The target is an Ig-like domain-containing protein from the fish group Euteleosteomorpha, and the sequence here may cover just one of its domains. Its binding site consists mostly of loops, bordered by a few strand residues.

Target sequence: FIFGTETLGRVPPSLTVLAPSSEELQQGKATVMCVANKGFPSDWRLSWKVDGRSSSGEESRSPGALQNDGHYSWSSTLRLPADQWEKVGSVTCEATQGSHTPLSETLMTDQCSQS

Starting design, a helical minibinder of 74 residues: SSMEEKIKELLIILERLIAELRKESPAVAKVYEEFVDRVLKEGLTDEQMIRALKNLIESAEDEIEKIKERRANQ

Predicted complex (target, then binder):
Amino acid sequence: FIFGTETLGRVPPSLTVLAPSSEELQQGKATVMCVANKGFPSDWRLSWKVDGRSSSGEESRSPGALQNDGHYSWSSTLRLPADQWEKVGSVTCEATQGSHTPLSETLMTDQCSQS
Amino acid sequence: SSMEEKIKELLIILERLIAELRKESPAVAKVYEEFVDRVLKEGLTDEQMIRALKNLIESAEDEIEKIKERRANQ
Repeated sequence: FIFGTETLGRVPPSLTVLAPSSEELQQGKATVMCVANKGFPSDWRLSWKVDGRSSSGEESRSPGALQNDGHYSWSSTLRLPADQWEKVGSVTCEATQGSHTPLSETLMTDQCSQS
Repeated sequence: SSMEEKIKELLIILERLIAELRKESPAVAKVYEEFVDRVLKEGLTDEQMIRALKNLIESAEDEIEKIKERRANQ
């Protein structure tokens, strides 16, 4: 059935992970951003994994922003020194609500040149 | 049947919760109205309908609480 009792009343957000800009990296910092869009209800949460492990970097998280259509959006940032970022192979943003299986979006960083 | 009476009872409860949501956020209330509309049109058995409505009630109760908590922290 389209409406399993465990999924009713939930709309998973769309996740986008944004890499640090080259300008910021030249300044010695890396900010990775995750945007979760069009989710429901309001208690979705974002978290980070770096190379498959829980992040030790500085994380921030916005509260859910109510949109005109009654759905919510969230954002999160993960900040690392640029020299740490250069060693990262992947970064994953996870979105969780209740006890349901998380959904995720992964940004793969090529260890060869990114240019 | 007793399942039909239970369904009517659950719909009454859910309508009151949606009315309360409408006071807090008409947009959120409309999301629940759309969930109810889909449930009623999906062709569910009575047993499936009861489970779906109970889940929506719980979801609406939680959402009301969260909206009120956010406003109390403003």

At the start, the binder's second helix sets Val28, Val31, Tyr32 and Phe35 against target Phe40, while its third helix forms hydrogen bonds with target Thr5, Ser42 and Tyr72. Each round makes one edit to the parent, meaning the best design so far, and is judged against it. All structures and binding effects described here come from computation and would have to be checked by experiment.

## Round 1: Glu63Arg

Binder Glu63, in helix 3, hydrogen-bonds to target Tyr72 and to both the side chain and backbone of target Ser42. What does reversing its charge do?

Result: The variant ranks far worse, and no reliable binding arrangement is predicted. Arginine's side chain donates hydrogen bonds, so it probably cannot replace a carboxylate that accepts them.

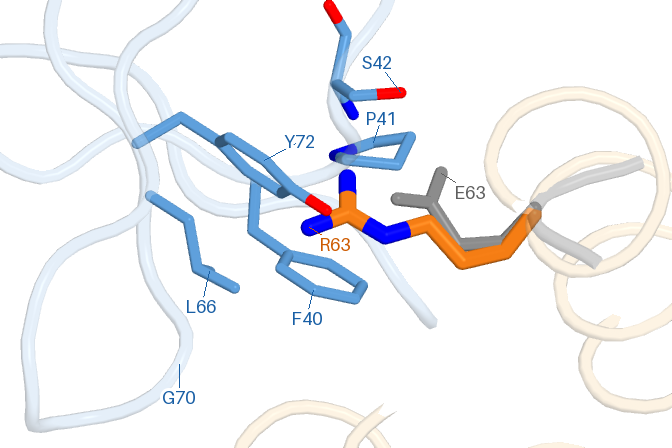
Glu63Arg, overlaid on the parent's pose, with the old side chain gray, the new one orange and target residues, including Ser42 and Tyr72, blue. Only one of the repeated predictions is pictured each time, with dashes for its possible hydrogen bonds; some don't hold up in repeat predictions, and the text doesn't count them.

## Round 2: Ile67Tyr

Binder Ile67, a turn further along, only grazes target Tyr72. How does an aromatic side chain fare here?

Result: It is predicted to impair binding. The binder's placement becomes uncertain, perhaps because the ring crowds the neighboring hydrogen bonds.

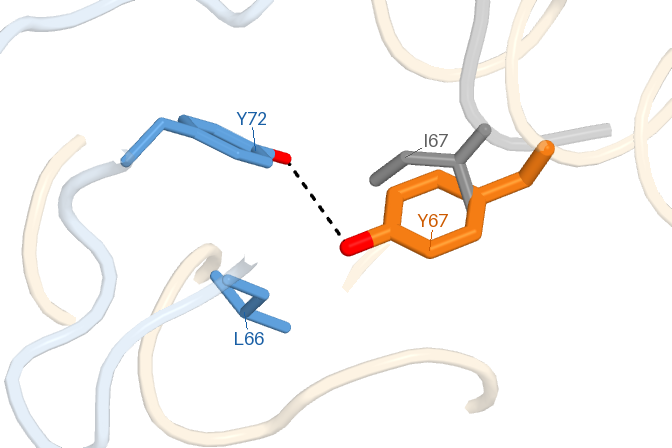
Ile67Tyr with target Leu66 and Tyr72.

## Round 3: Phe35His

Binder Phe35, in helix 2, rests against target Gly9, Val11 and Phe40. What happens with a smaller, polar ring?

Result: Predicted affinity falls sharply, and the complex is no longer well defined. Histidine likely pays a price for burying its nitrogens against this nonpolar patch.

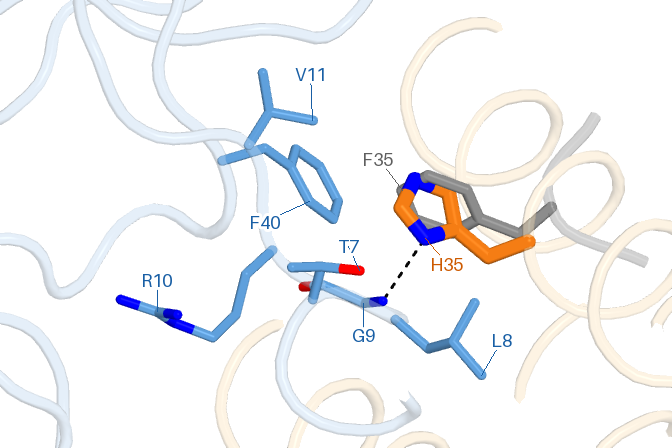
Phe35His with target Gly9, Val11 and Phe40.

## Round 4: Ser59His

Binder Ser59, in helix 3, makes only slight contact with target Gly9. What follows from replacing it with histidine?

Result: This is a far poorer predicted binder, with no settled position on the target. There may be too little room beside the target loop for a ring.

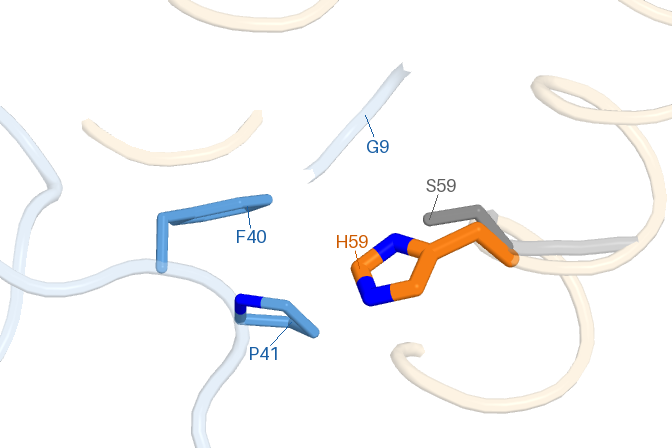
Ser59His, overlaid on the parent's pose, with target Gly9, Phe40 and Pro41.

## Round 5: Glu42Asn

Binder Glu42, at the end of helix 2, lies against target Phe3. How does the shorter, neutral asparagine compare?

Result: It comes out behind in the prediction, and its docking is uncertain. Reduced reach toward Phe3 could matter in this parent, though the cause is unclear.

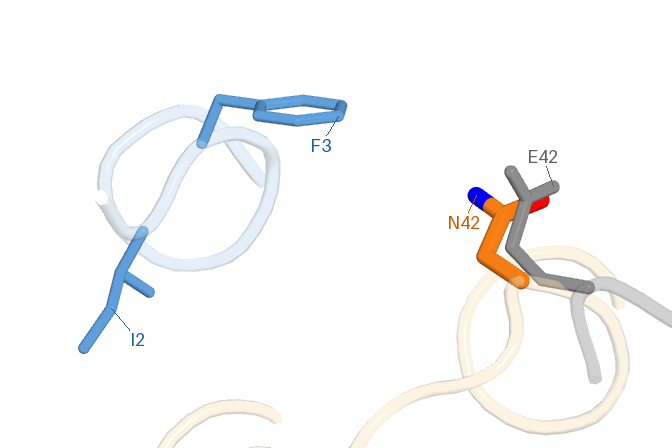
Glu42Asn with target Ile2 and Phe3.

## Round 6: Gln48Phe

Binder Gln48, early in helix 3, has no consistent contact with the target. What does a large hydrophobic ring do there?

Result: The design ranks worse and cannot be placed reliably. The known contacts do not explain why.

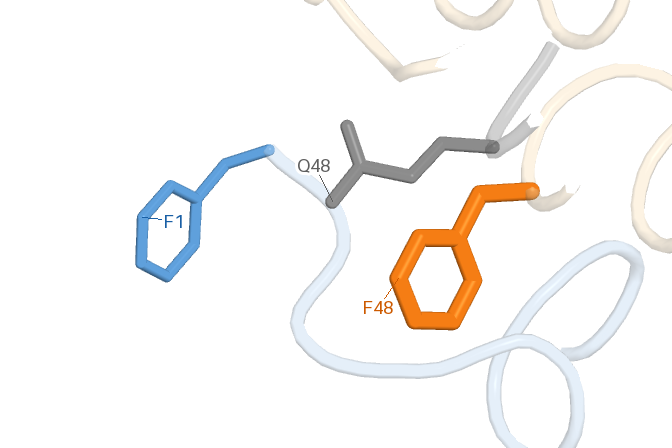
Gln48Phe with target Phe1.

## Round 7: Ala52Glu

Binder Ala52, in helix 3, just brushes target Thr5 and Leu8. What is the effect of a longer, acidic side chain?

Result: Predicted affinity rises greatly, and Ala52Glu is carried forward. Glu52 now sits against both residues, suggesting that it spans a gap alanine leaves open. Target Leu8 also changes partners, gaining binder Arg38 and losing binder Val39 and Leu56.

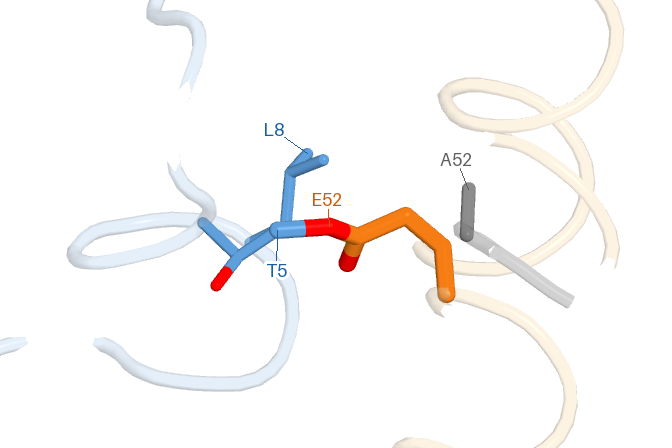
Ala52Glu with target Thr5 and Leu8.

## Round 8: Glu63Ser

In the new parent, binder Glu63 hydrogen-bonds to target Ser42 and Tyr72 and also leans on that tyrosine. How does a small hydroxyl side chain compare?

Result: It comes out far behind in the prediction, with no dependable model of the complex. Serine can form hydrogen bonds, but it is uncharged and probably too short to bridge these partners.

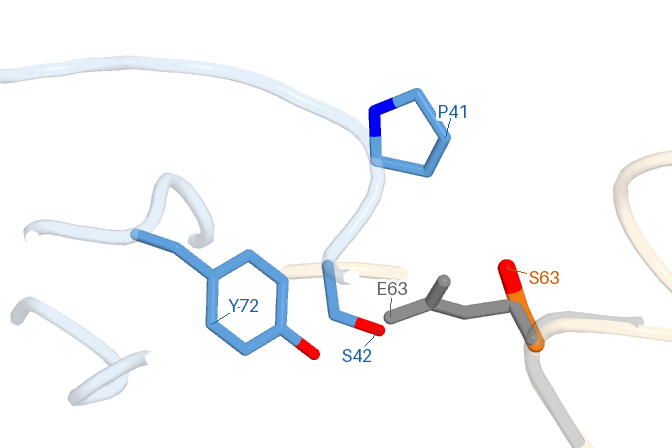
Glu63Ser, overlaid on the parent's pose, with target Pro41, Ser42 and Tyr72.

## Round 9: Phe35Leu

Binder Phe35 still touches target Gly9, Val11 and Phe40. What happens when leucine replaces the ring?

Result: The edit is predicted to improve binding and is kept. Leu35 retains Gly9 and Phe40 but gives up Val11. Elsewhere, binder Leu44 meets target Leu8, binder Leu56 meets target Gly9, and binder Arg70 hydrogen-bonds to target Tyr72. A smaller side chain that is still nonpolar may let the surfaces settle closer.

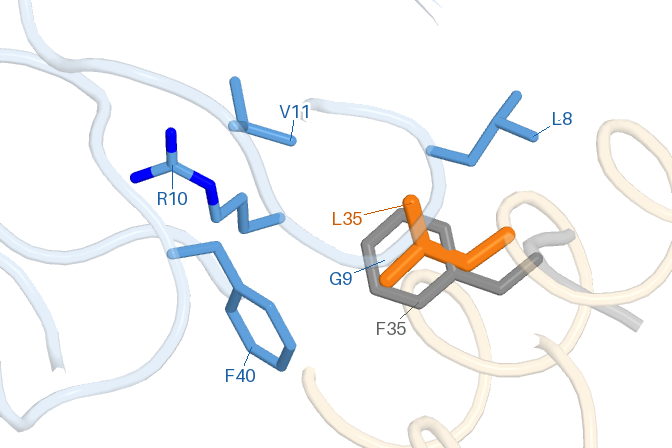
Phe35Leu with target Gly9, Val11 and Phe40.

## Round 10: Val28Tyr

Binder Val28, in helix 2, nestles against target Phe40 and Leu66. How does tyrosine fare in its place?

Result: The variant is a much poorer predicted binder, lacking a clear bound position. A space that suits compact valine probably cannot hold a long ring with a polar tip.

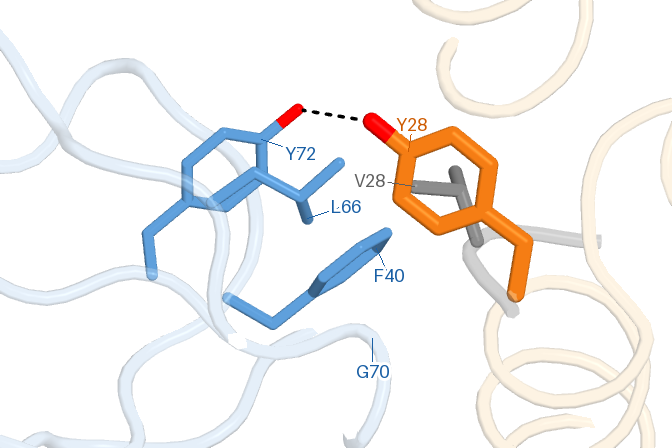
Val28Tyr with target Phe40 and Leu66.

## Round 11: Asn55Tyr

Binder Asn55, in helix 3, bonds to the backbone of target Thr5 in the starting design but has no stable contact in the current parent. What does tyrosine do here?

Result: It ranks better and joins the parent. Tyr55 lies on target Thr7 and Gly9 and hydrogen-bonds to target Gln97 and His100, so the gain plausibly comes from engaging two loops at once. Binder Glu52 also gains packing and a hydrogen bond with Thr7, and binder Arg38 bonds to the backbone of target Leu8.

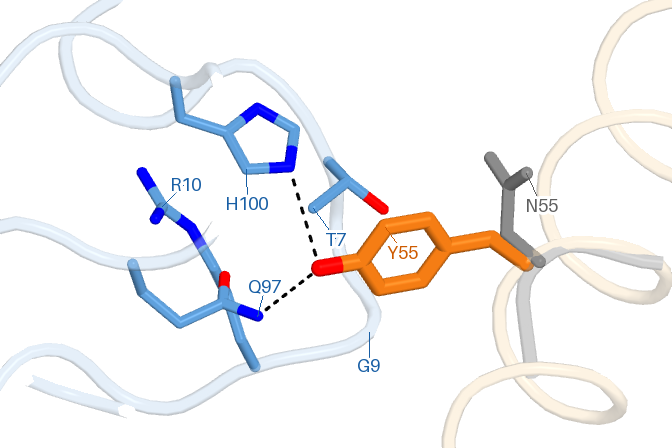
Asn55Tyr with target Thr7, Gly9, Gln97 and His100.

## Round 12: Glu52Leu

Binder Glu52 now rests on target Thr7 and Leu8, hydrogen-bonding to the threonine and to the leucine's backbone. What follows from making it nonpolar?

Result: Predicted affinity falls steeply, and no convincing complex emerges. Leucine offers bulk but no side-chain hydrogen bonds, which this stretch of the target appears to need.

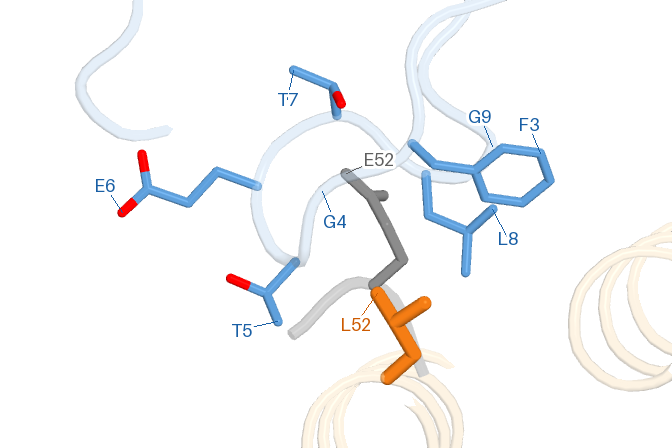
Glu52Leu with target Thr7 and Leu8.

## Round 13: Leu35Tyr

Binder Leu35 contacts target Gly9 and Phe40. How does a ring bearing a hydroxyl compare?

Result: The design ranks far worse, with its placement unresolved. Since leucine and phenylalanine are accommodated while histidine and tyrosine are not, this spot seems to disfavor polar groups and to offer limited room.

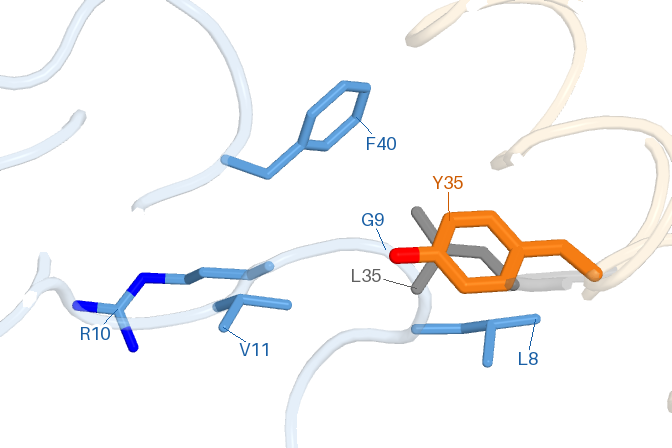
Leu35Tyr with target Gly9, Val11 and Phe40.

## Round 14: Glu52Gln

Binder Glu52 engages target Thr7 and Leu8 through both packing and hydrogen bonds. What happens with a neutral amide of similar shape?

Result: The edit is predicted to impair binding. Gln52 keeps only the packing against Leu8. Binder Arg38 loses its hydrogen bond to Leu8, binder Val39 its contact with Leu8, and binder Tyr55 its contact with Thr7. Length alone seems insufficient, and the carboxylate probably helps organize this region.

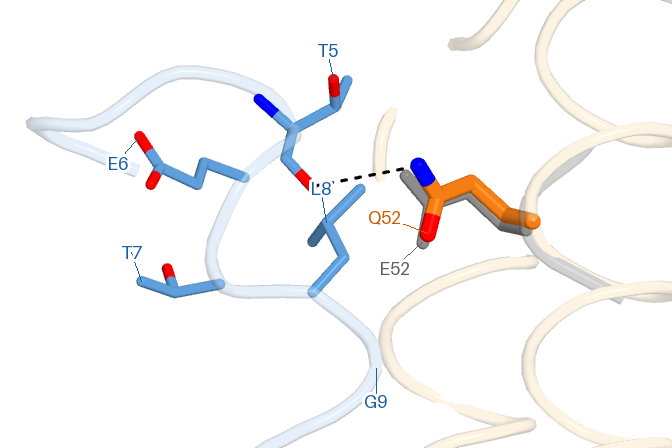
Glu52Gln with target Thr7 and Leu8.

## Round 15: Glu42Ala

In this parent, binder Glu42 lies against target Leu8. What does trimming it to alanine do?

Result: The variant ranks about the same, and the parent stays. Ala42 scarcely reaches Leu8, while binder Asp62 is no longer close to the similarly charged target Asp43. These changes may offset each other. The contrast with asparagine in round 5 could reflect the position's different partner there, target Phe3.

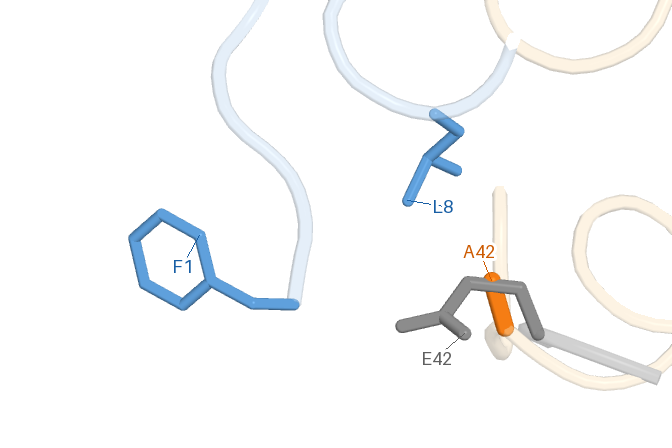
Glu42Ala with target Phe1 and Leu8.

## Round 16: Glu63Val

Binder Glu63 retains its hydrogen bonds to target Ser42 and Tyr72. How does a branched, nonpolar residue fare?

Result: It is predicted to impair binding severely, leaving no trustworthy docking. Like arginine and serine, valine presumably lacks the required combination of reach and hydrogen-bond acceptors.

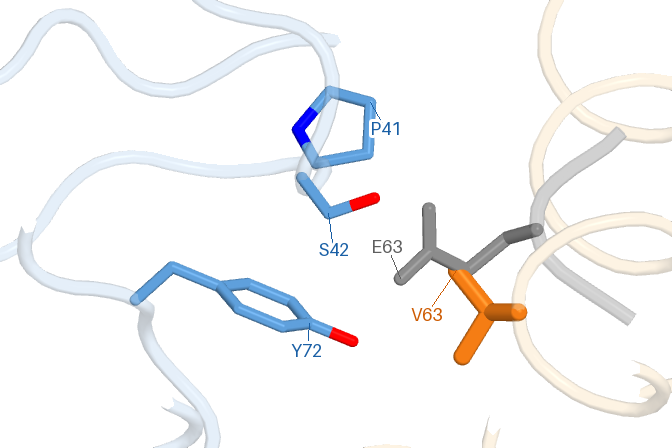
Glu63Val with target Pro41, Ser42 and Tyr72.

## Round 17: Tyr55Ile

Binder Tyr55 covers target Thr7 and Gly9 and bonds to target Gln97 and His100. What is the effect of isoleucine?

Result: Predicted affinity falls. Ile55 makes no lasting contact, binder Arg38 loses its bond to target Leu8, and binder Glu52 loses its packing against Thr7. Like asparagine, isoleucine is probably too short to span the two loops.

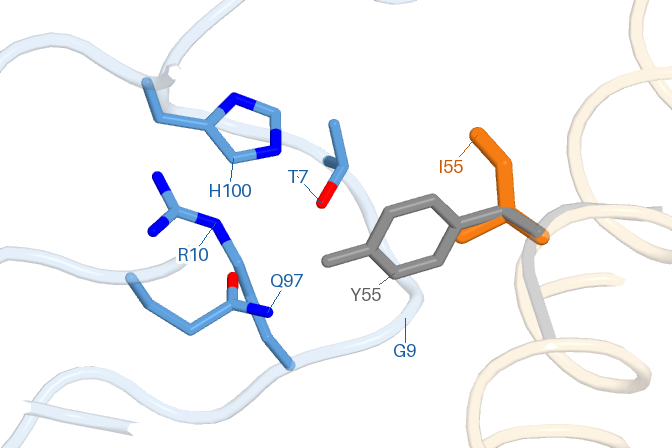
Tyr55Ile with target Thr7, Gly9, Gln97 and His100.

## Round 18: Glu5Lys

Binder Glu5, in helix 1, has no regular partner on the target. What does reversing this charge do?

Result: Predicted affinity is essentially unchanged, and the edit is not kept. Lys5 also stays clear of the target, which likely explains the tie. Binder Asp62 again loses its proximity to target Asp43, without evident benefit.

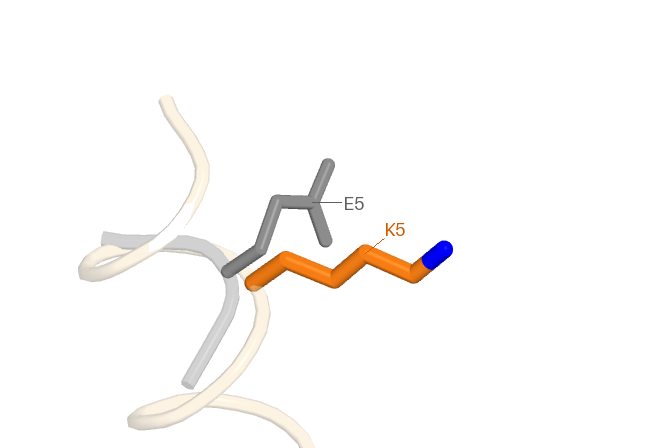
Glu5Lys, with no target residue near enough to be drawn.

## Round 19: Tyr32Phe

Binder Tyr32, in helix 2, sits against target Phe40. What happens when its hydroxyl is removed?

Result: The variant comes out behind in the prediction. Phe32 still touches Phe40, and the like charges of binder Asp62 and target Asp43 are no longer close, so the contacts do not account for the loss.

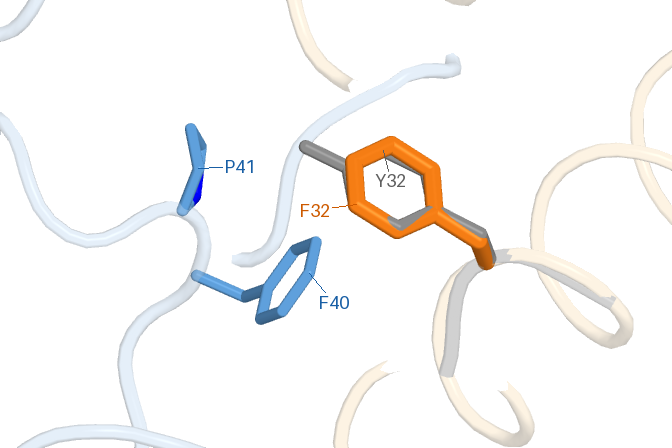
Tyr32Phe with target Phe40 and Pro41.

## The final design

The best design carries Phe35Leu, Ala52Glu and Asn55Tyr. It ranks far better than the start, and its interface is predicted with confidence.

Final sequence: SSMEEKIKELLIILERLIAELRKESPAVAKVYEELVDRVLKEGLTDEQMIRELKYLIESAEDEIEKIKERRANQ

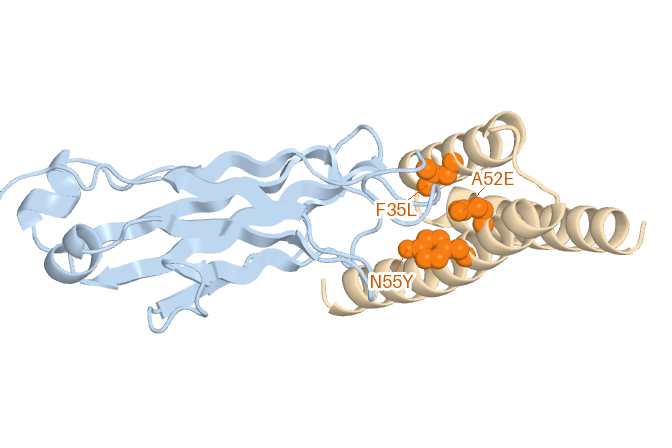
The final complex, with the target pale blue, the binder pale orange and the side chains that differ from the start as orange spheres.

## What this target wants from a binder

On binder helix 3, the predictions favor long side chains that hydrogen-bond to the target. Glu63 bridges target Ser42 and Tyr72, and every replacement tried ranks far worse. Glu52 holds target Thr7 and Leu8, outranking alanine, leucine and even glutamine. Tyr55 supplies a ring for target Thr7 and Gly9 and a hydroxyl for target Gln97 and His100.

On binder helix 2, they favor compact nonpolar residues around target Phe40, namely valine at 28 and leucine at 35. Tyrosine is preferred to phenylalanine at 32, for reasons that remain unclear. Binder Arg38, Val39 and the nearby loop residue Leu44 surround target Leu8, though none is tested directly.

The predictions argue against polar rings at binder position 35 and against the bulky rings tried at 28, 48, 59 and 67. There is more freedom at binder positions 5 and 42, where the final design tolerates lysine and alanine, respectively.